Researcher: Here are the two chains. The target is a bacterial DUF4440 domain-containing protein, and the binder is a 90-residue minibinder.

Target: MTRASCEPARTTDPDLVAIRDELASREPVFHRPEWGTTRADFDRMLAGCFWETGASGRRYSRAFVLDELERRYASPPLDDDWESCDFHCQRLADDLYLLTYSLRQGARETRRSTIWQRAGSEWKIVFHQGTIVQDA

Starting binder: GFDRIRNLREAREFSRAVRRRLDRMSFREAYRTLDRIFAFLKQVSRRARRASGARRREDQRILRILRRLVMAIYEKFPGLDTWADPRPRR

Predicted starting complex, target first:
Amino acid sequence: MTRASCEPARTTDPDLVAIRDELASREPVFHRPEWGTTRADFDRMLAGCFWETGASGRRYSRAFVLDELERRYASPPLDDDWESCDFHCQRLADDLYLLTYSLRQGARETRRSTIWQRAGSEWKIVFHQGTIVQDA
Amino acid sequence: GFDRIRNLREAREFSRAVRRRLDRMSFREAYRTLDRIFAFLKQVSRRARRASGARRREDQRILRILRRLVMAIYEKFPGLDTWADPRPRR
Repeated sequence: MTRASCEPARTTDPDLVAIRDELASREPVFHRPEWGTTRADFDRMLAGCFWETGASGRRYSRAFVLDELERRYASPPLDDDWESCDFHCQRLADDLYLLTYSLRQGARETRRSTIWQRAGSEWKIVFHQGTIVQDA
Repeated sequence: GFDRIRNLREAREFSRAVRRRLDRMSFREAYRTLDRIFAFLKQVSRRARRASGARRREDQRILRILRRLVMAIYEKFPGLDTWADPRPRR
């Protein structure tokens, strides 16, 4: 018997490893200034239909997320102790991928799910959800 | 201040102290307060798993107080709940 019978086998299909690694290098997206730091940059990264569920279960619109990102980048930086790991990627459809991973931000640990769409030479974020890990 | 939450009285005192500041708390202060709360949640959760009887029930009540406090902070500072964490590292 493997570790607890409820745990998934989260092996990324070999054909998707390159895509997993590409998307992992972008996550957590808004912590990576090489991908953008302005409202216009964030607007380009988010699909028109984008929205998110926050770690608490509250839902946030595209417009609200853009407003928050703009405000944060206009504010003094916070010390930010984060680490991501345990990436898994699966293809949902042509040019549509689900990336899942764990994120620690200080003492908070969450599980993250991001739906990524490949649009030509670009990647767009369709949806994101965080879930606070209660047992960490 | 609080470096540990050992019992229900301390949890209630901590929660009241945070709630009194909530309307005047800055975004940065809220971020730091949440980090402390998650550290307390981790500490108390580990303790509850090792406990039984009345001690375990008290720790479970402490966890509920702290979780409600997290939700109260997210209500005032939804930006801390969004995927977009505060400013990235350089």

Researcher: Where does the binder sit?

Modeller: In the model, three stretches of it meet the target. Binder helix 2 lays F27, R28, Y31, D35 and F38 along target L78, P77, A107, R108 and I132. Helix 3 brings M71, Y74 and E75 to target S56, R58 and R108. The loop from P78 to R89 does the most: binder D81 hydrogen-bonds around target A55, S56 and Y60, and binder W83 sits among target V29, F30, F50, I125 and H128. Structures and binding changes alike are computed predictions; no measurement has confirmed them.

Researcher: The first candidate swaps F38->L, A84->Y and R89->L. F38 packs against target A107, R108 and I132, A84 against F30 and L69, and R89 against W82. Verdict on F38->L, A84->Y and R89->L?

Modeller: Detrimental, by a large predicted margin, so the running best is unchanged. L38 loses I132, Y84 only grazes target H31, R72 and Q105, and L89 moves to P77. Nearby, binder W83 loses V29 and its hydrogen bonds to E52 and H128. Tyrosine's bulk at 84 may be crowding that region, though the swaps come as a set.

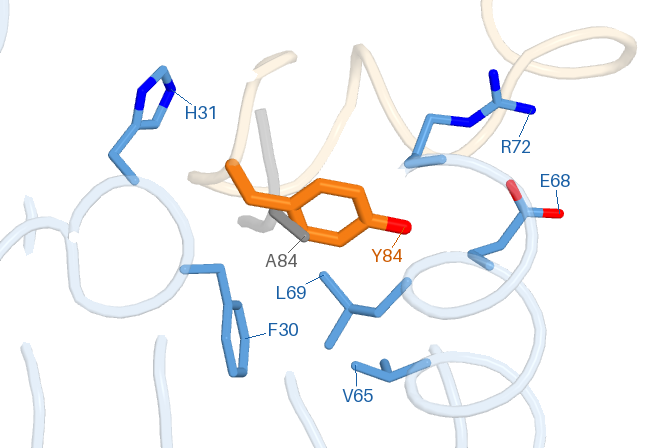
Binder A84->Y near target F30, L69 and R72, with the old side chain gray, the new one orange and the target's residues blue. Each close-up shows one of several predicted models, with close polar atoms joined by dashes; some don't hold up in repeat predictions, and the text doesn't count them.

Researcher: Next are R28->K, F38->Y, R67->M and D81->R. R28 hydrogen-bonds to the backbone of target P77 and packs on L78; R67 grazes Q134; D81 holds G54, A55, S56 and Y60. F38's contacts are as before. Would you be able to tell me whether this set damages the interface?

Modeller: Yes, binding likely suffers, and heavily. The running best stays. The model finds no placement it trusts, so no new contacts can be read. D81->R reverses a charge where the acid made several hydrogen bonds, which is a plausible part of the loss.

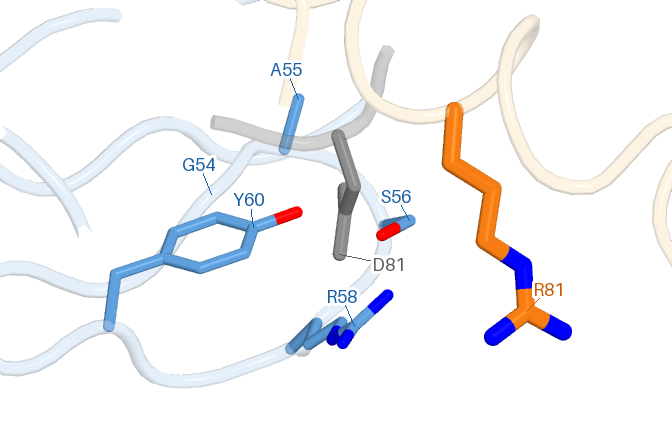
Binder D81->R beside target G54, A55, S56, R58 and Y60.

Researcher: Then F27->Y, D35->T and A39->E. F27 packs on target R71 and L78, D35 hydrogen-bonds to the backbone of A107, and A39 just grazes A107. Does this candidate improve binding to the target?

Modeller: No, it is predicted to bind worse, and the running best stands. Y27 hydrogen-bonds to target R72 and E39 packs on A107, but T35 merely grazes A107. Threonine lacks aspartate's charged group, so losing that hydrogen bond probably costs something.

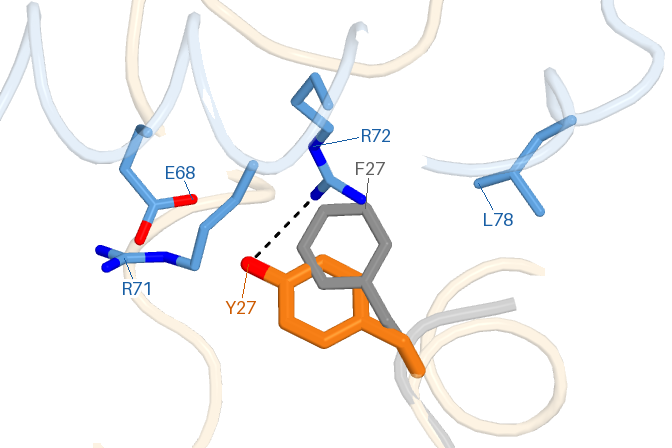
Binder F27->Y with target E68, R71, R72 and L78.

Researcher: The next candidate carries R28->Y, Y74->H, D81->E and A84->E. Y74 packs on target S56 and hydrogen-bonds to R108; the other three old residues touch what they did before. Verdict on R28->Y, Y74->H, D81->E and A84->E?

Modeller: Detrimental, with a large predicted drop, and nothing carries forward. The complex has no dependable modelled arrangement, so the new contacts are unknown. One likely problem is A84->E, which puts a charge where alanine met the nonpolar target residues F30 and L69.

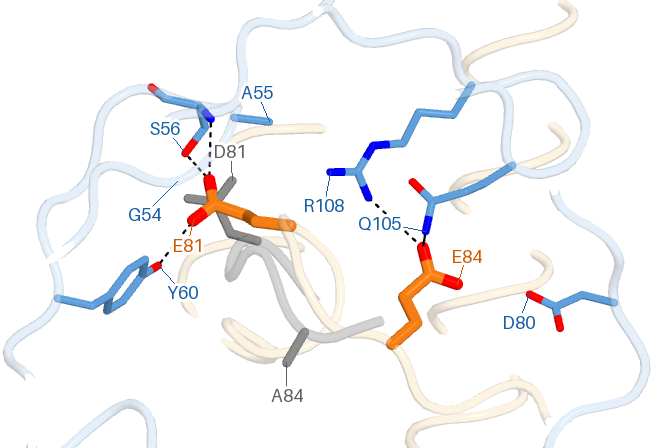
Binder D81->E and A84->E, with target A55, S56, Y60, Q105 and R108 among the residues drawn.

Researcher: Now E75->Q, P78->V, D81->K and R87->M. E75 packs on target R58, P78 on Y60 and F64, and R87 on P77, while D81 keeps its network. Would you be able to tell me whether these swaps damage the interface between binder and target?

Modeller: Yes, binding likely suffers, again by a lot, and the running best is kept. The prediction is too uncertain to assign contacts. As with arginine, lysine at 81 replaces a negative charge with a positive one, which likely undoes the hydrogen bonding there.

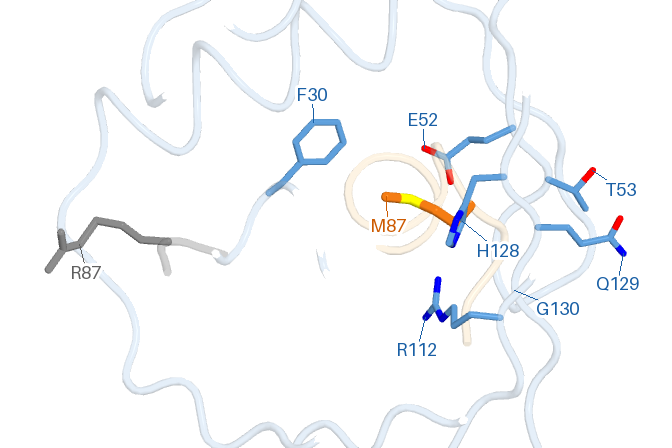
Binder R87->M, the variant laid onto the earlier design's pose, near target F30, E52, R112 and H128.

Researcher: A candidate with R28->L, F38->E, D85->S and R87->W follows. D85's backbone hydrogen-bonds to target R72; R28, F38 and R87 touch P77 and L78, the A107 to I132 patch, and P77. Does it improve binding to the target?

Modeller: No, the prediction is worse, so the running best remains. W87 gains hydrogen bonds to target D80, D81 and Q105, and binder R89 forms a salt bridge with target D81. Against that, L28 has no lasting contact, E38 drops I132 and S85 only grazes H31 and Q105. Leucine's side chain cannot hydrogen-bond, which probably explains the loss at 28.

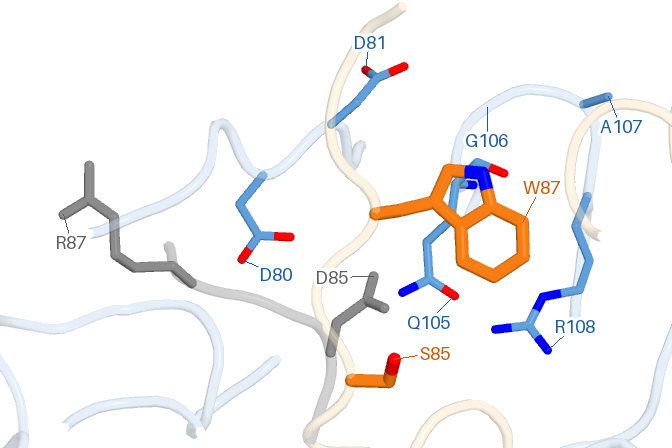
Binder R87->W and D85->S, the old binder laid onto the new pose, near target D80, D81, Q105 and R108.

Researcher: Next, F38->W, M71->Q, D81->E and T82->Q. M71 packs on target S56 and T82 on Y60 and F64; F38 and D81 are as described. Verdict on F38->W, M71->Q, D81->E and T82->Q?

Modeller: Detrimental, and the predicted loss is large. The running best holds. W38 keeps all of F38's contacts, Q71 hydrogen-bonds to the backbone of S56, Q82 hydrogen-bonds to E52, and E81 adds a salt bridge with target R108. Yet the whole pose shifts, and binder W83 loses V29 and F30. The added polar contacts probably don't repay that lost nonpolar packing.

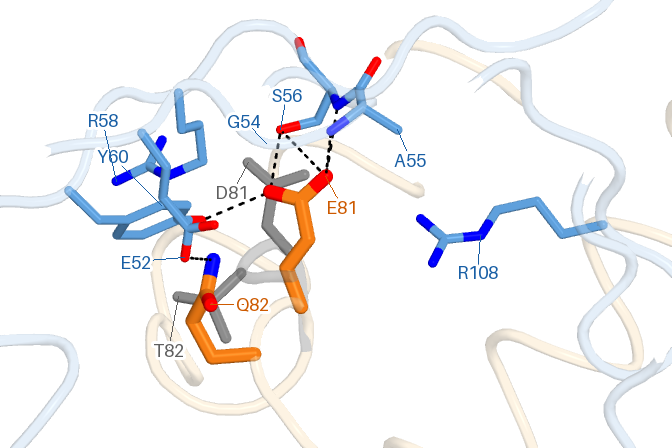
Binder D81->E and T82->Q around target E52, S56, Y60 and R108.

Researcher: Then R46->Q, R49->G, A84->L and P88->A. R46 has no lasting contact, R49 brushes target D135 and A136, A84 packs on F30 and L69, and P88 on P33 and Y73. Would you be able to tell me whether this group damages the interface?

Modeller: Yes, binding likely suffers, and the running best is retained. L84 adds target V65 to its packing, but G49 touches nothing and A88 has only light contacts with H31, L78, D80 and W82. Alanine is smaller than proline, so it probably covers less of the target at 88.

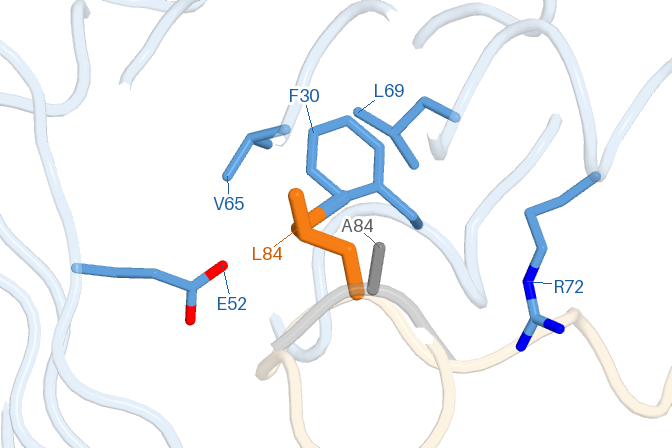
Binder A84->L beside target F30, V65, L69 and R72.

Researcher: The following candidate has A39->F, Y74->P, G79->A and D81->N. A39 grazes target A107, G79 grazes F64, E68 and R72, and Y74 and D81 make their usual contacts. Does it improve binding to the target?

Modeller: No, it makes predicted binding much worse, and the running best is untouched. No credible interface emerges to inspect. Proline tends to disrupt helices, and position 74 lies in helix 3, so Y74->P is a reasonable suspect among the four.

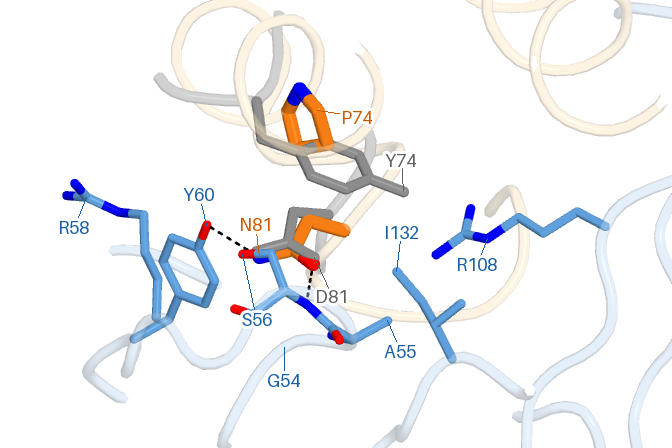
Binder D81->N and Y74->P near target A55, S56, Y60 and R108.

Researcher: Now P78->G, W83->F and P88->F. W83 packs into target V29, F30, F50, I125 and H128, hydrogen-bonds to H128, and its backbone hydrogen-bonds to E52. P78 and P88 pack on Y60 and F64, and on P33 and Y73. Verdict on P78->G, W83->F and P88->F?

Modeller: Detrimental, by a wide predicted margin, so none of these is kept. The model cannot place this version reliably. Glycine at 78 has no side chain to cover target Y60 and F64, which may contribute, but the three effects can't be separated.

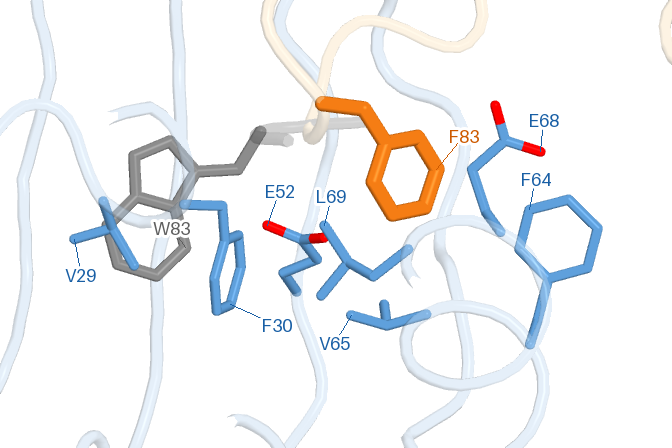
Binder W83->F near target V29, F30, E52 and F64.

Researcher: F27->H, D35->S, A39->W and E75->A come next, at positions that touch target R71 and L78, the backbone of A107, A107 again, and R58. Would you be able to tell me whether they damage the interface between this binder and the target?

Modeller: Yes, binding likely suffers badly, and the running best carries on. W39 packs on A107, but H27, S35 and A75 are left with faint contacts. Binder P78 also loses Y60, and T82 loses F64. Serine, like threonine earlier, lacks aspartate's charge and loses the hydrogen bond at 35, a likely cost.

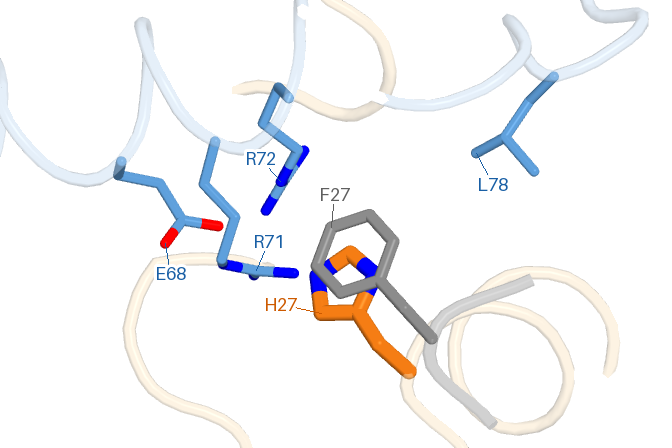
Binder F27->H with target E68, R71, R72 and L78.

Researcher: Next are D81->Q, W83->H, P86->M and R89->V. P86 grazes target H31 and R72, and R89 packs on W82; D81 and W83 hold their loop contacts. Does this set improve binding to the target?

Modeller: No, it is predicted to be far worse, and the running best stays put. There is no trustworthy pose to compare. Histidine is smaller and more polar than tryptophan, so it probably suits the nonpolar surroundings of 83 poorly.

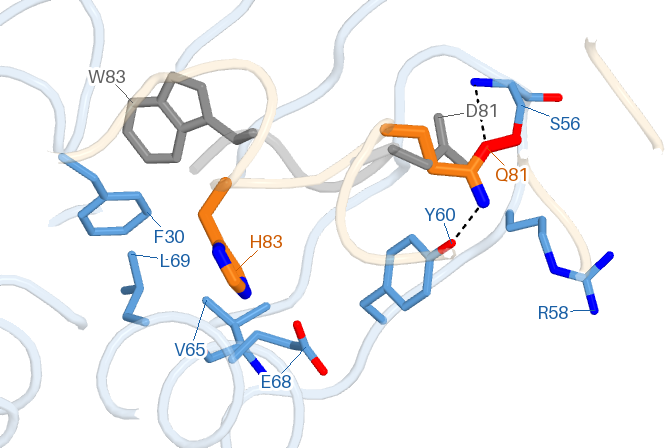
Binder W83->H and D81->Q near target F30, S56, Y60 and L69.

Researcher: Another candidate changes the same loop: W83->M, P86->G and R89->Y, with the old contacts just described. Verdict on W83->M, P86->G and R89->Y?

Modeller: Beneficial, by prediction, and a plain gain. All three swaps carry forward into a new running best. M83 still packs on target V29, F30, F50 and H128, adds E52, and keeps the backbone hydrogen bond to E52, though it loses I125 and the hydrogen bond to H128. G86 only grazes H31 and D80, and Y89 has no lasting contact. Methionine's flexible, nonpolar side chain probably suits this pocket.

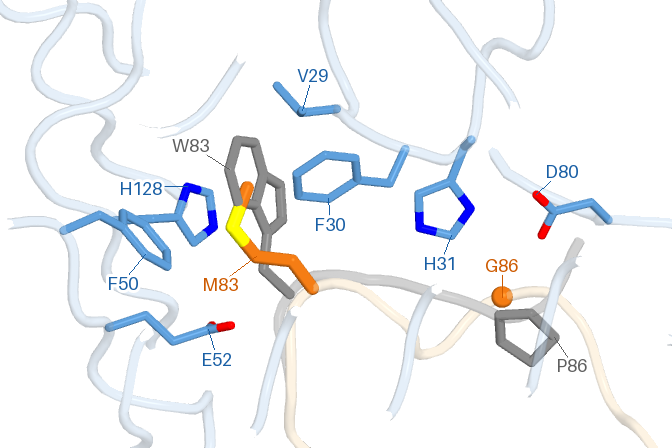
Binder W83->M and P86->G around target V29, F30, F50, E52 and H128.

Researcher: On that background come F38->M, D81->E and D85->V. D85 now hydrogen-bonds to target H31 and Q105 and forms salt bridges with R108 and R112; F38 and D81 keep their main side-chain contacts. Would you be able to tell me whether this damages the interface?

Modeller: Yes, binding likely suffers, and the running best is kept. E81 preserves the side-chain contacts of D81, M38 loses I132, and V85 only grazes L78, Q105 and R108. Valine has no charge to pair with the two arginines, a probable reason for the drop.

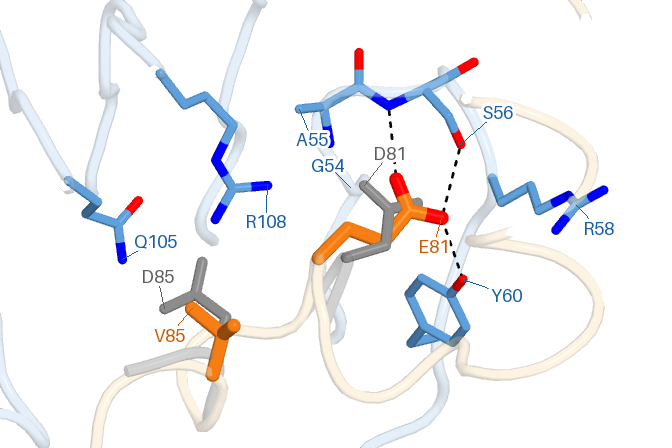
Binder D81->E and D85->V near target A55, S56, Y60, Q105 and R108.

Researcher: Then Y31->V, M71->F, E75->N and P88->A. Y31 grazes target D81, M71 packs on S56, E75 packs on R58 with a salt bridge, and P88 now only grazes L78. Does this candidate improve binding to the target?

Modeller: No, it's predicted to be roughly neutral, and the running best is not replaced. V31 loses its faint contact, F71 still packs on S56, and A88 grazes L78 and D79. N75 swaps the salt bridge for a hydrogen bond to R58, so its polarity may preserve part of that contact.

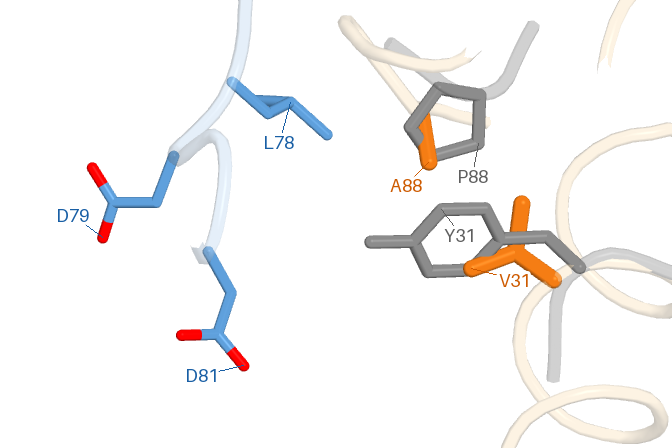
Binder P88->A and Y31->V near target L78, D79 and D81.

Researcher: Now D35->E, F38->I, D81->Y and D85->H, four positions whose contacts are those already given for the running best. Verdict on D35->E, F38->I, D81->Y and D85->H?

Modeller: Detrimental, with a large predicted loss, and the running best stays. The modelled complex is too unsure to show where the new side chains go. Two of the swaps remove aspartates, and losing negative charge near target R108 and R112 is a likely contributor.

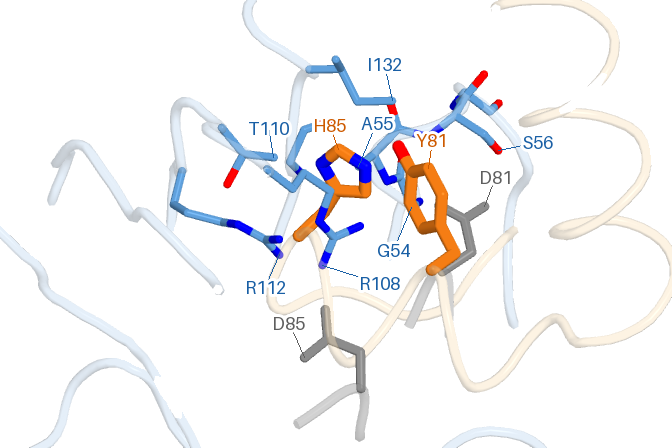
Binder D81->Y and D85->H, the variant laid onto the earlier design's pose, near target A55, S56, R108 and R112.

Researcher: Next, E75->G, G79->L, D85->N and P88->L. G79 grazes target F64 and E68; E75 pairs with R58, D85 with R108 and R112, and P88 grazes L78. Would you be able to tell me whether these swaps damage the interface?

Modeller: Yes, binding likely suffers, so the running best stands. L79 packs on E68 and R72, but G75 barely reaches R58, L88 gains nothing, and N85 keeps only a hydrogen bond to Q105. Neutral asparagine cannot form aspartate's salt bridges, which probably hurts.

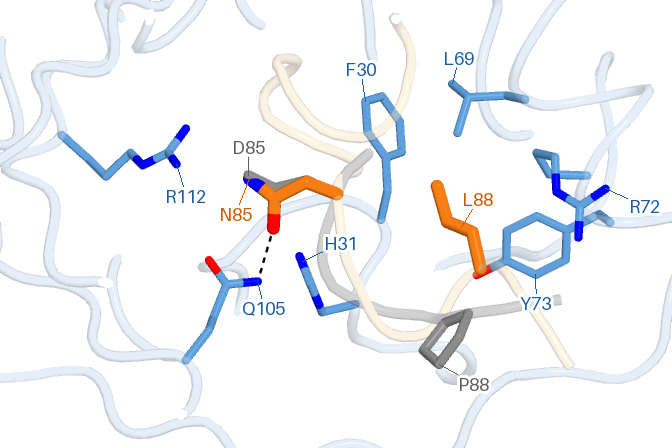
Binder P88->L and D85->N, the old binder laid onto the new pose, near target L69, R72, Q105 and R112.

Researcher: Then L34->H, I62->A, R87->P and R90->Q. L34, I62 and R90 have no lasting contact, and R87 packs on target P77. Does this one improve binding to the target?

Modeller: Yes, by prediction, and plainly. All four carry forward. H34 packs on target R108, P87 on D80 and Q90 on L78, while A62 still touches nothing. The backbone of binder L80 also hydrogen-bonds to R108, though R28 loses L78. The modest new contacts may help, but they don't fully explain the gain or single out one swap.

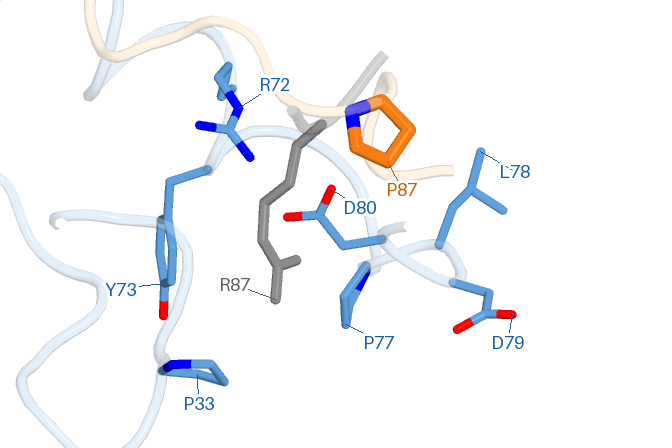
Binder R87->P near target P77, L78, D79 and D80.

Researcher: So where does the design end up?

Modeller: That candidate is the overall best, predicted to be far better than the start. It carries L34->H, I62->A, W83->M, P86->G, R87->P, R89->Y and R90->Q.

Final binder: GFDRIRNLREAREFSRAVRRRLDRMSFREAYRTHDRIFAFLKQVSRRARRASGARRREDQRALRILRRLVMAIYEKFPGLDTMADGPPYQ

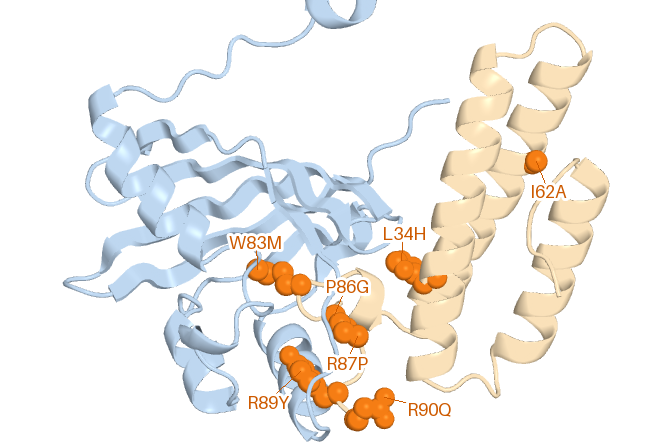
The whole final complex, target pale blue and binder pale orange, with the side chains that differ from the start as orange spheres.

Researcher: What does this target want from a binder?

Modeller: The predictions favor a loop with acids at two points. D81 hydrogen-bonds around target A55, S56 and Y60, and D85 pairs with R108 and R112. Every candidate that changed either one came out worse, even with glutamate at 81, though always alongside other swaps. Between them, position 83 wants a sizeable nonpolar side chain among target V29, F30, F50 and H128. Methionine sits in the best design, while phenylalanine and histidine appeared only in losing sets. P78 and T82 are worth keeping against Y60 and F64, and 84 seems best left small, since tyrosine, glutamate and leucine there all came in worse candidates.

On the helices, D35 suits the backbone of A107, and F38 covers A107, R108 and I132. Neither was improved by any replacement tried. M71 and Y74 meet S56, and E75 pairs with R58, where asparagine was tolerated in a neutral set. What to avoid is positive charge at 81, loss of charge at 85, and probably proline within helix 3. The edges, 34 and 86 to 90, look more open to change, but those gains came in groups, so the credit within them stays unsettled.